# Reading a nanobody interface, side chain by side chain

The target is a response regulator from Azospirillum, possibly a single domain of it: MSTVMVVEHDAVLRARMADALRKAGFDVEEVAGGQAALARLNEGVCPALILLGLNLQDPGMNGWEFRAALLQDPDLAHMPVCVVIDAGTEEETAERLCAAGVLRHPVKDAQLVRMAHRCAGHAAPDDDGA

The starting binder is a 124-residue nanobody: EVQLVESGGGLVQPGGSLRLSCAASGRISSIGFMGWYRQAPGKGRELVAGILMRTGPTGYADSVKGRFTISRDNAKNTLYLQMNSLRPEDTAVYYCAFLSYKRRGGRVVIQTYWGQGTLVTVSS

Backbone model:
């Protein structure tokens, strides 16, 4: 069973995404921000996918800073990351931050689950047709 | 060791423009994060614009989006912040920062390098 790490500061949104993923059969590691996410990775949690909320003004280590931390570490740099962006964020910008995928708010449960399956170790070259 | 020196601050009228520069010395990782932070009197330091050094994407706080542009010149090892349509609420000390992530004892830790700051005052 693949583990998805959900990194999202908004507790309501984080719980909703985790619930949708768990209903789809994933184990979910919920964390509120980049510092907690990094701590869990340092403790040996090895998710198949990281879902990363991007908001520059999130308190503490935001998703941008967290992504930079992953890319600097040879052991973490290749972990699949899917970013979740708001309507005002350009997709090209978010795509350059993430090799695995992009989701735009409001995120529908079906889109989330489909992206998680595509990215979590079965991210073979499926055409997503988006 | 990384040293950062900001310049370009000053007094400007509302609606005006300024360009801040951050000259970096020392080895800056191509995959680190750099950003412009600001601190208004009596307030906490906030990140207003950031850039991921390896791939170049940029992000902005909502309060500055569309008015500020972060950029860099790799040949000069310099980070810039172009600030247009300035407002009195943009008055702050602006800091350049470089966040480096290092493994120490098997754990990834953050080391932050700060400049000394440059004052921007937006006033009639």
């Amino acid at each position: 069973m693949s583990t998805v790490m959900v990194v999202e500061h908004d507790a309501v949104l984080r719980a909703r995404m985790a619930d949708a993923l768990r209903k789809a059969g994933f184990d979910v590691e919920e964390v509120a921000g980049g510092q907690a996410a990094l701590a869990r990775l340092n403790e040996g949690v090895c998710p198949a996918l990281i879902l990363l909320g991007l908001n520059l003004q999130d308190p503490g280590m935001n998703g941008w800073e967290f992504r930079a931390a992953l890319l600097q570490d040879p052991d973490l740099a290749h972990m699949p990351v899917c970013v979740v962006i708001d309507a005002g964020t350009e997709e090209e910008t978010a795509e350059r931050l993430c090799a695995a995928g992009v989701l735009r708010h409001p995120v529908k449960d079906a889109q989330l689950v489909r992206m998680a399956h595509r990215c979590a170790g079965h991210a073979a070259p499926d055409d997503d047709g988006a | 060791e990384v040293q950062l020196v900001e310049s370009g601050g000053g007094l400007v009228q509302p609606g005006g423009s300024l360009r801040l520069s951050c000259a970096a010395s020392g080895r800056i990782s191509s995959i680190g994060f750099m950003g412009w932070y600001r601190q208004a009197p009596g307030k906490g330091r906030e990140l207003v614009a950031g850039i991921l050094m390896r791939t170049g994407p940029t992000g902005y706080a909502d309060s500055v989006k569309g008015r500020f542009t972060i950029s860099r010149d790799n040949a000069k090892n310099t980070l810039y912040l172009q600030m247009n349509s300035l407002r009195p609420e943009d008055t702050a000390v602006y800091y350049c920062a470089f966040l480096s992530y290092k493994r120490r004892g098997g754990r990834v830790v953050i080391q932050t390098y700060w400049g000394q700051g440059t004052l921007v005052t937006v006033s009639s």

The site centers on the target's helical stretch from W64 to Q72. The binder's CDR1 and CDR2 loops cover this stretch, with CDR2 extending to target R96 and L97. CDR3 runs from the same helix toward target L38, D73 and D75, while the framework meets target L56, Q57 and E65. Numbering is sequential along each chain and follows no antibody scheme.

Every structure and binding outcome here is computed rather than measured. Each mutant is made from the best binder so far, called the reference, and compared with it.

## CDR2 and the CDR3 tip

The first mutant combines P57->I and G59->S in CDR2. P57 rests against target W64, R96 and L97, and G59 grazes target L56 and W64. The pair is flagged as probably binding more loosely than the reference. No reliable pose emerges, so the new contacts are unknown. The loop may depend on proline's rigidity, glycine's small size, or both.

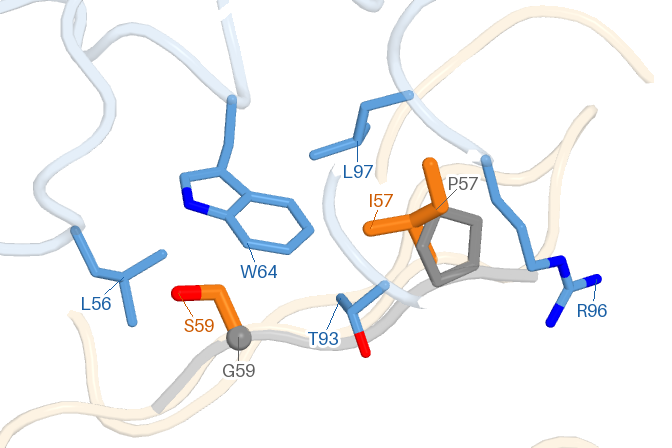
P57->I and G59->S laid onto the reference pose, with old side chains in gray, new ones in orange, and target L56, W64, R96 and L97 in blue. Only one of the repeated predictions is pictured each time, with dashes for its possible hydrogen bonds; some don't hold up in repeat predictions, and the text doesn't count them.

G50->L and T58->V alter CDR2 residues that make only light contact, G50 with target L56 and T58 with target W64 and T93. The predicted effect on binding is unfavorable. This mutant also cannot be placed with confidence. Leucine may need more room than glycine leaves, or threonine's hydroxyl may be missed.

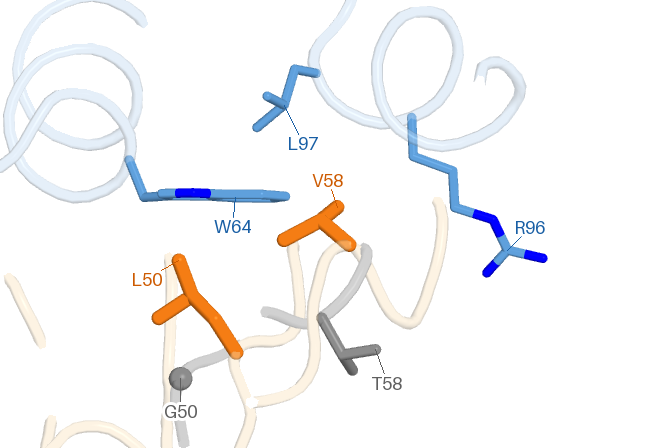
T58->V and G50->L, shown with target W64, R96 and L97.

Next come T55->L in CDR2, where threonine brushes target R96, and V108->L in CDR3, where valine lies against target L38 and D73. Given these changes, the mutant is expected to roughly equal the reference, which stays in place. The L55 backbone hydrogen-bonds to target R96, L108 keeps valine's partners, and binder D62 picks up target Q57. The added contacts bring no clear predicted benefit.

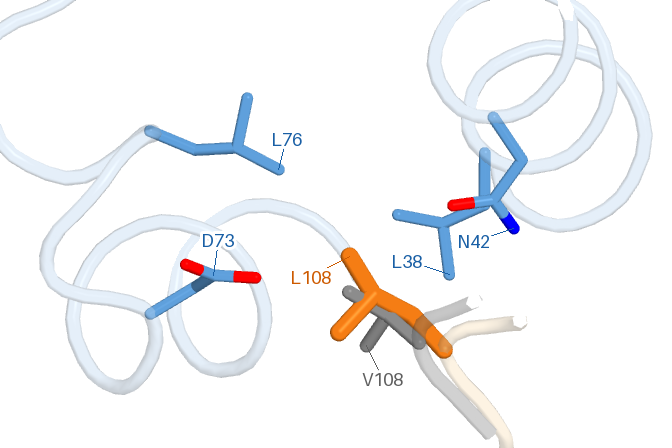
V108->L beside target L38, N42, D73 and L76.

R54->G in CDR2 and R107->K in CDR3 replace arginines that skim target L71 and N42, respectively. Predicted binding improves, and this mutant becomes the reference. G54 has no lasting contact with the target, while K107 settles against target N42. Shedding a long, charged side chain that does little may help, as may the lysine's fit, but their effects cannot be separated.

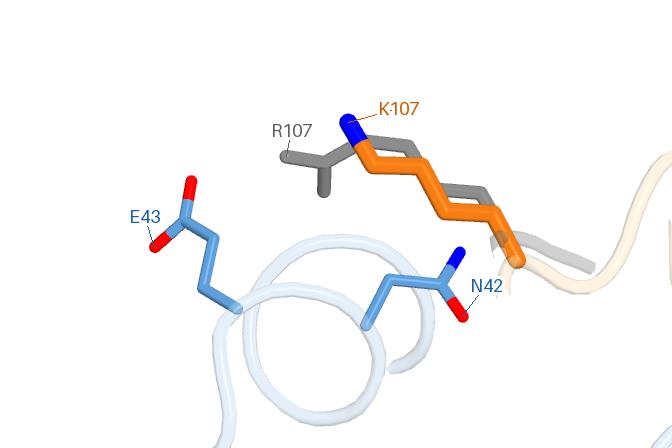
R107->K near target N42 and E43.

## Around the central helix

Y101->F removes a hydroxyl from CDR3. The tyrosine hydrogen-bonds to the backbone of target E65 and lies across target A68, A69 and Q72. The mutant is predicted to bind more tightly than the reference, and the change is carried forward. F101 nestles against target E65, A68, A69 and Q72, with its backbone bonded to Q72. The alanine-lined surface probably suits a nonpolar ring, and the hydroxyl's bond may not have repaid the cost of leaving water.

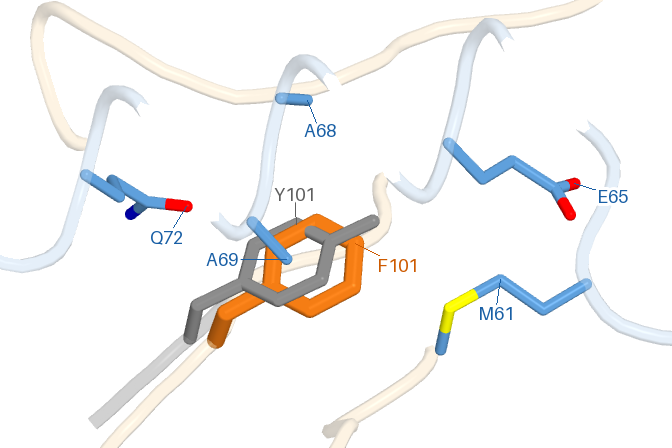
Y101->F among target M61, E65, A68, A69 and Q72.

I31->Y changes a CDR1 residue that leans on target L71 and Q72, while R103->Y replaces the CDR3 arginine that forms salt bridges with target D73 and D75. The computed verdict is strongly unfavorable, with no dependable pose. Tyrosine cannot supply arginine's positive charge and may be too bulky at position 31. Either could account for the drop.

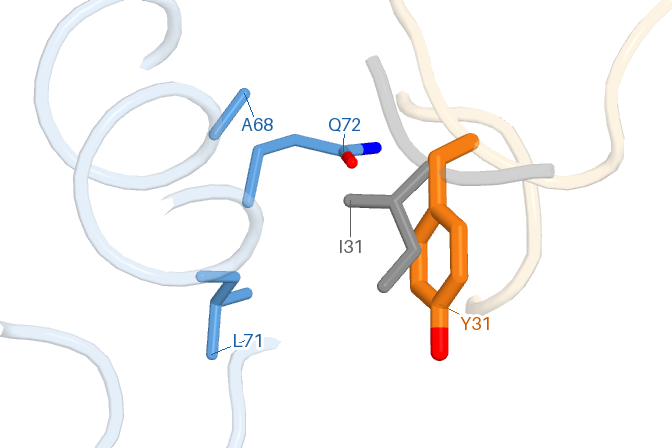
I31->Y beside target A68, L71 and Q72.

L52->Y and F101->L act on the same helix: L52 in CDR2 touches target A68, and F101 covers target E65, A68, A69 and Q72. The mutant is expected to fall short of the reference. Y52 hydrogen-bonds to the backbone of target W64 and A68 and reaches L97. L101 gains target D73 but gives up E65 and A68, and binder F33 loses target W64. The tyrosine's gains may not offset poorer packing nearby.

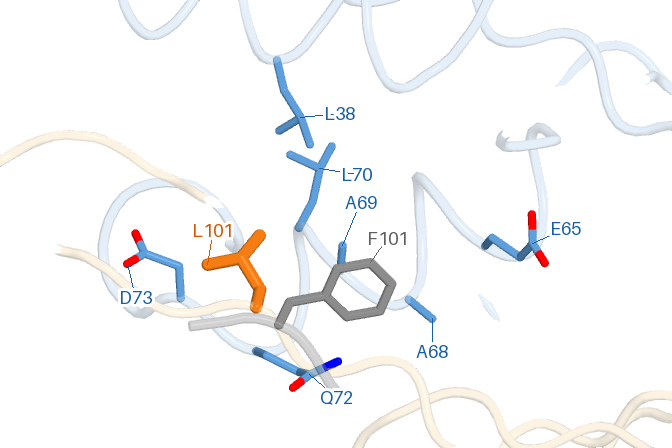
F101->L with target E65, A68, A69, Q72 and D73.

G32->S in CDR1 and G106->A in CDR3 add small side chains where glycines just reach the target, at A68 and Q72 for the first and N42 for the second. Modelled binding is impaired. S32 hydrogen-bonds to target Q72 and A106 remains marginal, while binder I31 loses its packing against target Q72 and binder K107 leaves target N42. Even small additions may shift a loop that relies on glycine.

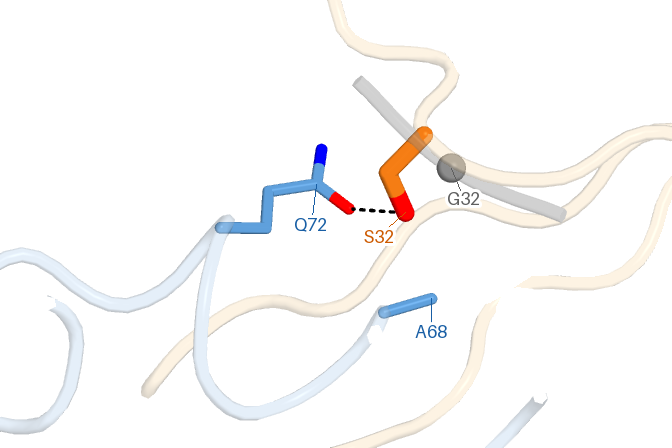
G32->S next to target A68 and Q72.

## The acidic patch and the surface around target W64

G59->L enlarges the CDR2 glycine lying lightly against target L56 and W64, and R103->M replaces the arginine paired with target D73 and D75. This mutant is flagged as probably far looser than the reference, and its placement is uncertain. Methionine is long and flexible like arginine but uncharged, so lost attraction to the aspartates is a plausible cause. So is crowding at binder position 59.

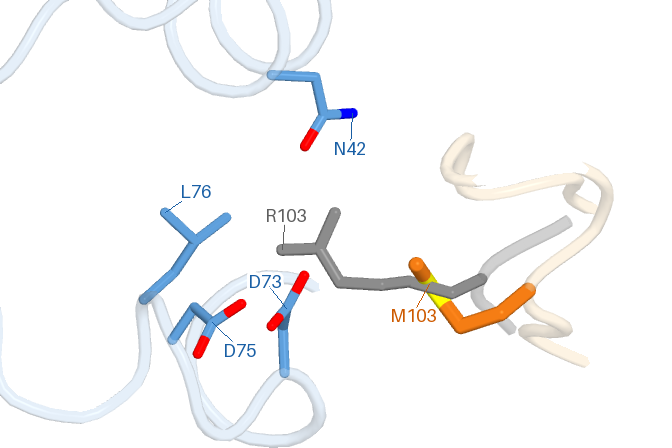
R103->M near target N42, D73, D75 and L76.

F33->K, made alone, replaces the CDR1 ring that sits against target W64 and E65. The predicted effect is strongly unfavorable. There is no trustworthy pose to inspect, but the loss belongs to this change. Although lysine could in principle pair with target E65, the site apparently needs a broad nonpolar surface beside the tryptophan.

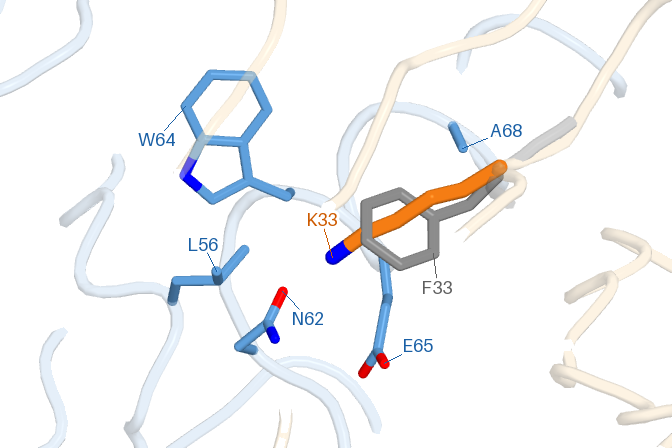
F33->K laid onto the reference pose, with target L56, W64, E65 and A68.

P57->I now comes with S100->A in CDR3. The proline contacts target W64, R96 and L97, and the serine hydrogen-bonds to target Q72. Given both changes, binding is expected to fall far below that of the reference. No convincing complex is modelled. Alanine has no hydroxyl to offer and isoleucine releases proline's constraint on the backbone, so both may contribute.

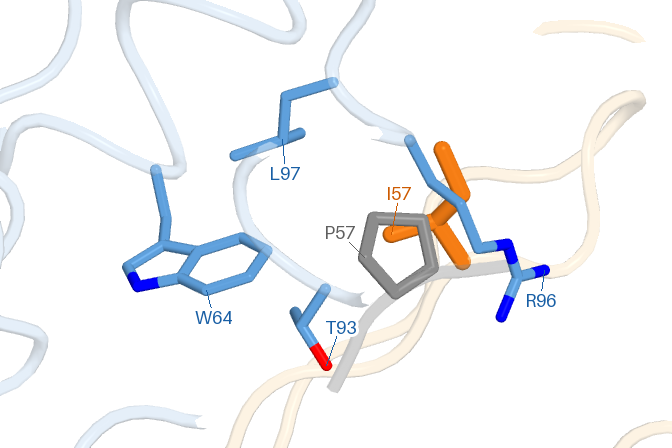
P57->I with target W64, T93, R96 and L97.

## The edges of the site

S29->T in CDR1 and G59->N in CDR2 alter glancing contacts, S29's with target Q72 and G59's with target L56 and W64. Binding is predicted to weaken. T29 stays peripheral, while N59 presses more fully against target L56 and W64. However, binder L47 and A61 lose contacts with target Q57, and binder T55 loses its backbone bond to target R96. A side chain at position 59 may wedge the neighboring surfaces apart.

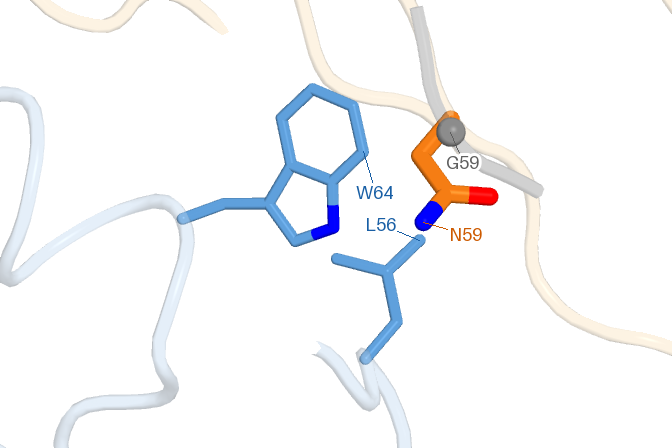
G59->N beside target L56 and W64.

I31->N and I110->T make two isoleucine positions polar. I31 rests on target L71 and Q72, whereas I110 in CDR3 has no persistent partner in the reference. The prediction is tighter binding, and both changes enter the new reference. N31 stays against target Q72 and bonds to it through its own backbone, and T110 grazes target Q35 and M61. Binder E46 gains a hydrogen bond to target Q57, though binder K107 leaves target N42. Compact polar residues may suit these edges, but neither change can be credited alone.

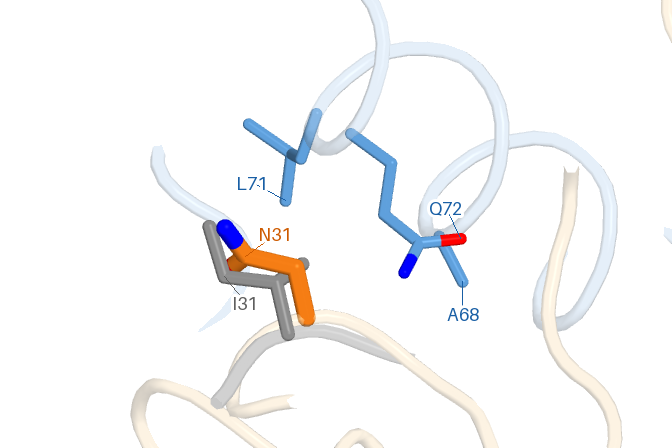
N31, from I31->N, with target A68, L71 and Q72.

## The CDR2 and CDR3 flanks

T58->I and V108->L add nonpolar bulk. T58 only brushes target W64, and V108 sits against target L38. The computed call is unfavorable. I58 packs against target W64 and L97, L108 extends to target A69 and D73, and their backbones bond to target T93 and N42, respectively. Meanwhile, hydrogen bonds vanish between binder N31 and target Q72, and between binder E46 and L47 and target Q57. Local gains may come at the expense of overall fit.

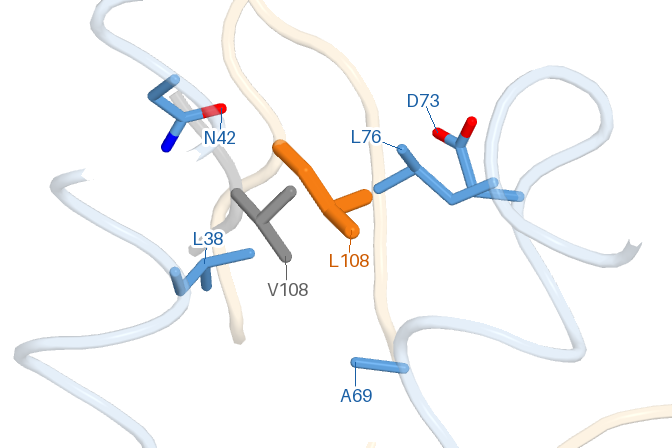
V108->L among target L38, N42, A69, D73 and L76.

T58->I by itself isolates the change at that light contact with target W64. The mutant is expected to fall far short of the reference. I58 makes fuller contact with the tryptophan, but binder N31, L47 and T55 lose hydrogen bonds to target Q72, Q57 and R96, respectively. Valine also featured in a losing mutant here, so threonine's polarity may matter as well as its size. V108->L seems to have softened the loss in the preceding pair.

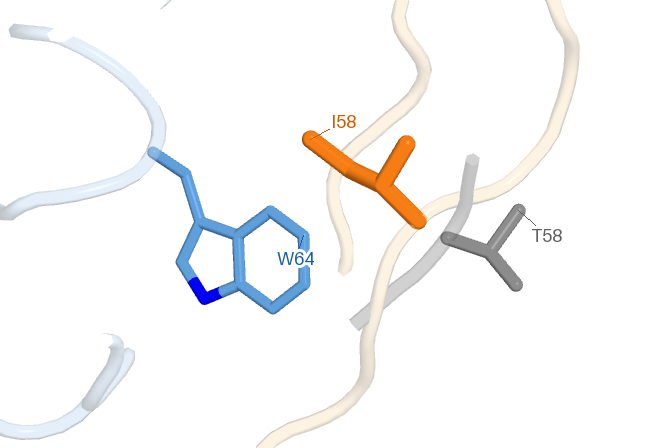
T58->I beside target W64.

G50->I puts a branched side chain where glycine skims target L56. F101->Q replaces the ring that now spans target M61, E65, A68, A69 and Q72. Predicted binding is severely impaired, and no pose is reliable. A polar amide is probably a poor substitute over the alanines, and isoleucine may be crowded at position 50, as suspected for leucine.

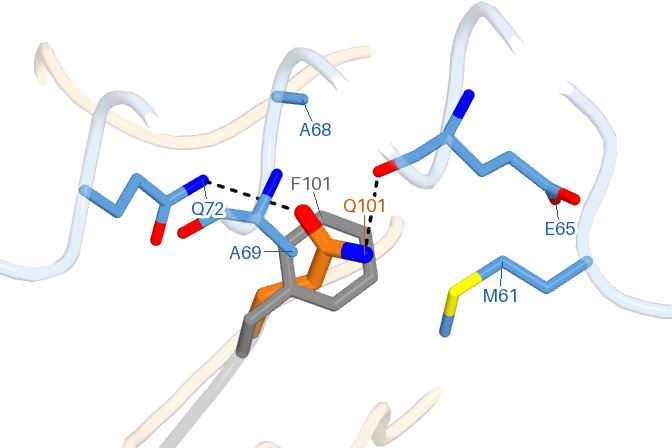
F101->Q with target M61, E65, A68, A69 and Q72.

T55->L and V108->L return in a different background. T55 now lies against target R96 and hydrogen-bonds to its backbone, while V108 touches target L38. The pair is flagged as probably looser than the reference. L55 reaches target L71 and L97 and bonds to R96 through its own backbone, and L108 adds target N42, A69 and D73. Binder E46 loses its bond to target Q57, and binder K65 its salt bridge to target D86. This pair was neutral earlier, so the present reference may simply have more to lose.

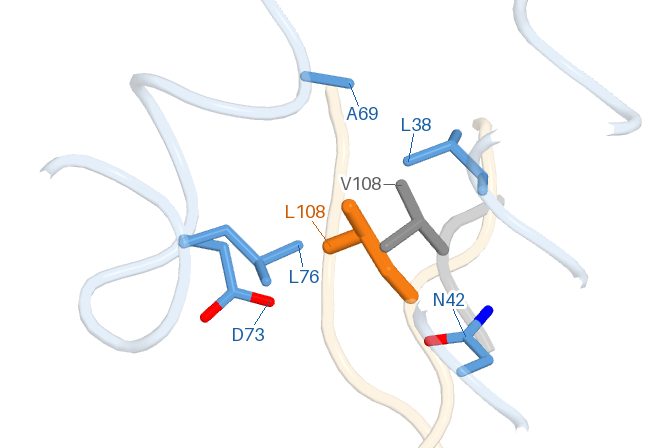
V108->L near target L38, N42, A69 and D73.

P57->I is combined with V108->L, changing the proline against target W64, R96 and L97 and the valine against target L38. The predicted effect is strongly unfavorable. I57 keeps target W64 and L97 but trades R96 for T93, while L108 adds target D73 and N42. Binder N31 gains target L71 but loses its bond to Q72, and binder E46 and T55 lose theirs to target Q57 and R96. P57->I fares badly with every partner tried, suggesting that proline holds CDR2 in a useful shape.

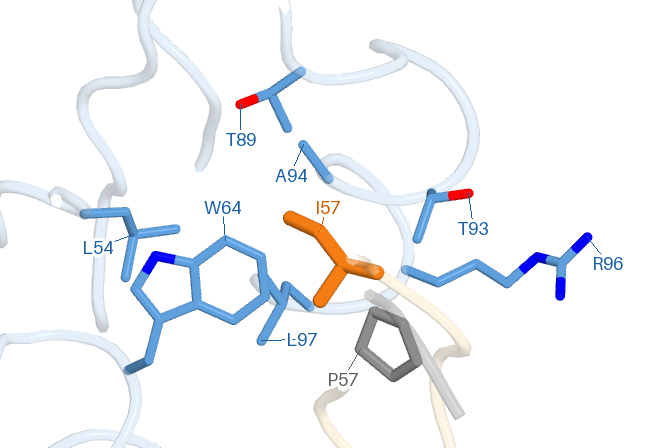
P57->I surrounded by target W64, T93, R96 and L97.

## What this target wants

The best design overall carries I31->N, R54->G, Y101->F, R107->K and I110->T. It is predicted to bind far better than the starting nanobody, with moderate confidence in the modelled interface.

Its sequence is: EVQLVESGGGLVQPGGSLRLSCAASGRISSNGFMGWYRQAPGKGRELVAGILMGTGPTGYADSVKGRFTISRDNAKNTLYLQMNSLRPEDTAVYYCAFLSFKRRGGKVVTQTYWGQGTLVTVSS

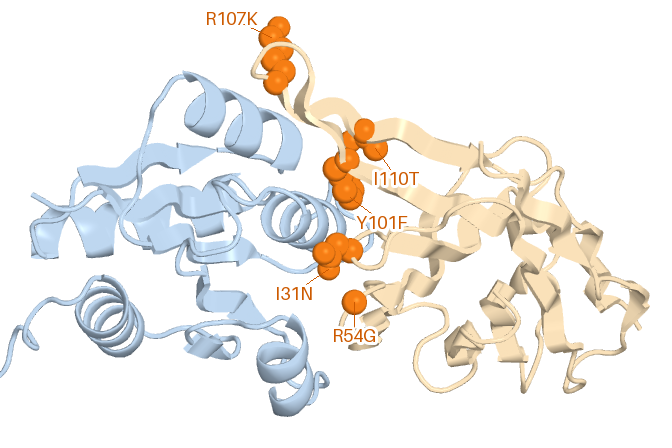
The whole final complex, with the target in pale blue, the binder in pale orange, and side chains that differ from the start as orange spheres.

The predictions favor nonpolar aromatic rings against the central helix: binder F33 beside target W64 and E65, and binder F101 over target A68 and A69. Single changes support both, with phenylalanine preferred to lysine at 33 and to tyrosine at 101. Paired changes suggest keeping binder P57 against target W64, R96 and L97, and a positive charge at binder position 103 facing target D73.

Around that core, the predictions favor polar contacts: binder N31 with target Q72, binder T55 with target R96, and framework Y37, E46 and K65 with target E65, Q57 and D86, respectively. They also favor G54 with K107, and T110 with N31, though these binder residues were only assessed in pairs.

They disfavor a nonpolar replacement for binder T58 and, less certainly, added side chains at binder G50 and G59. Extra packing is no sure guide on this surface, since several mutants gain it locally, lose hydrogen bonds elsewhere, and are predicted to bind more weakly.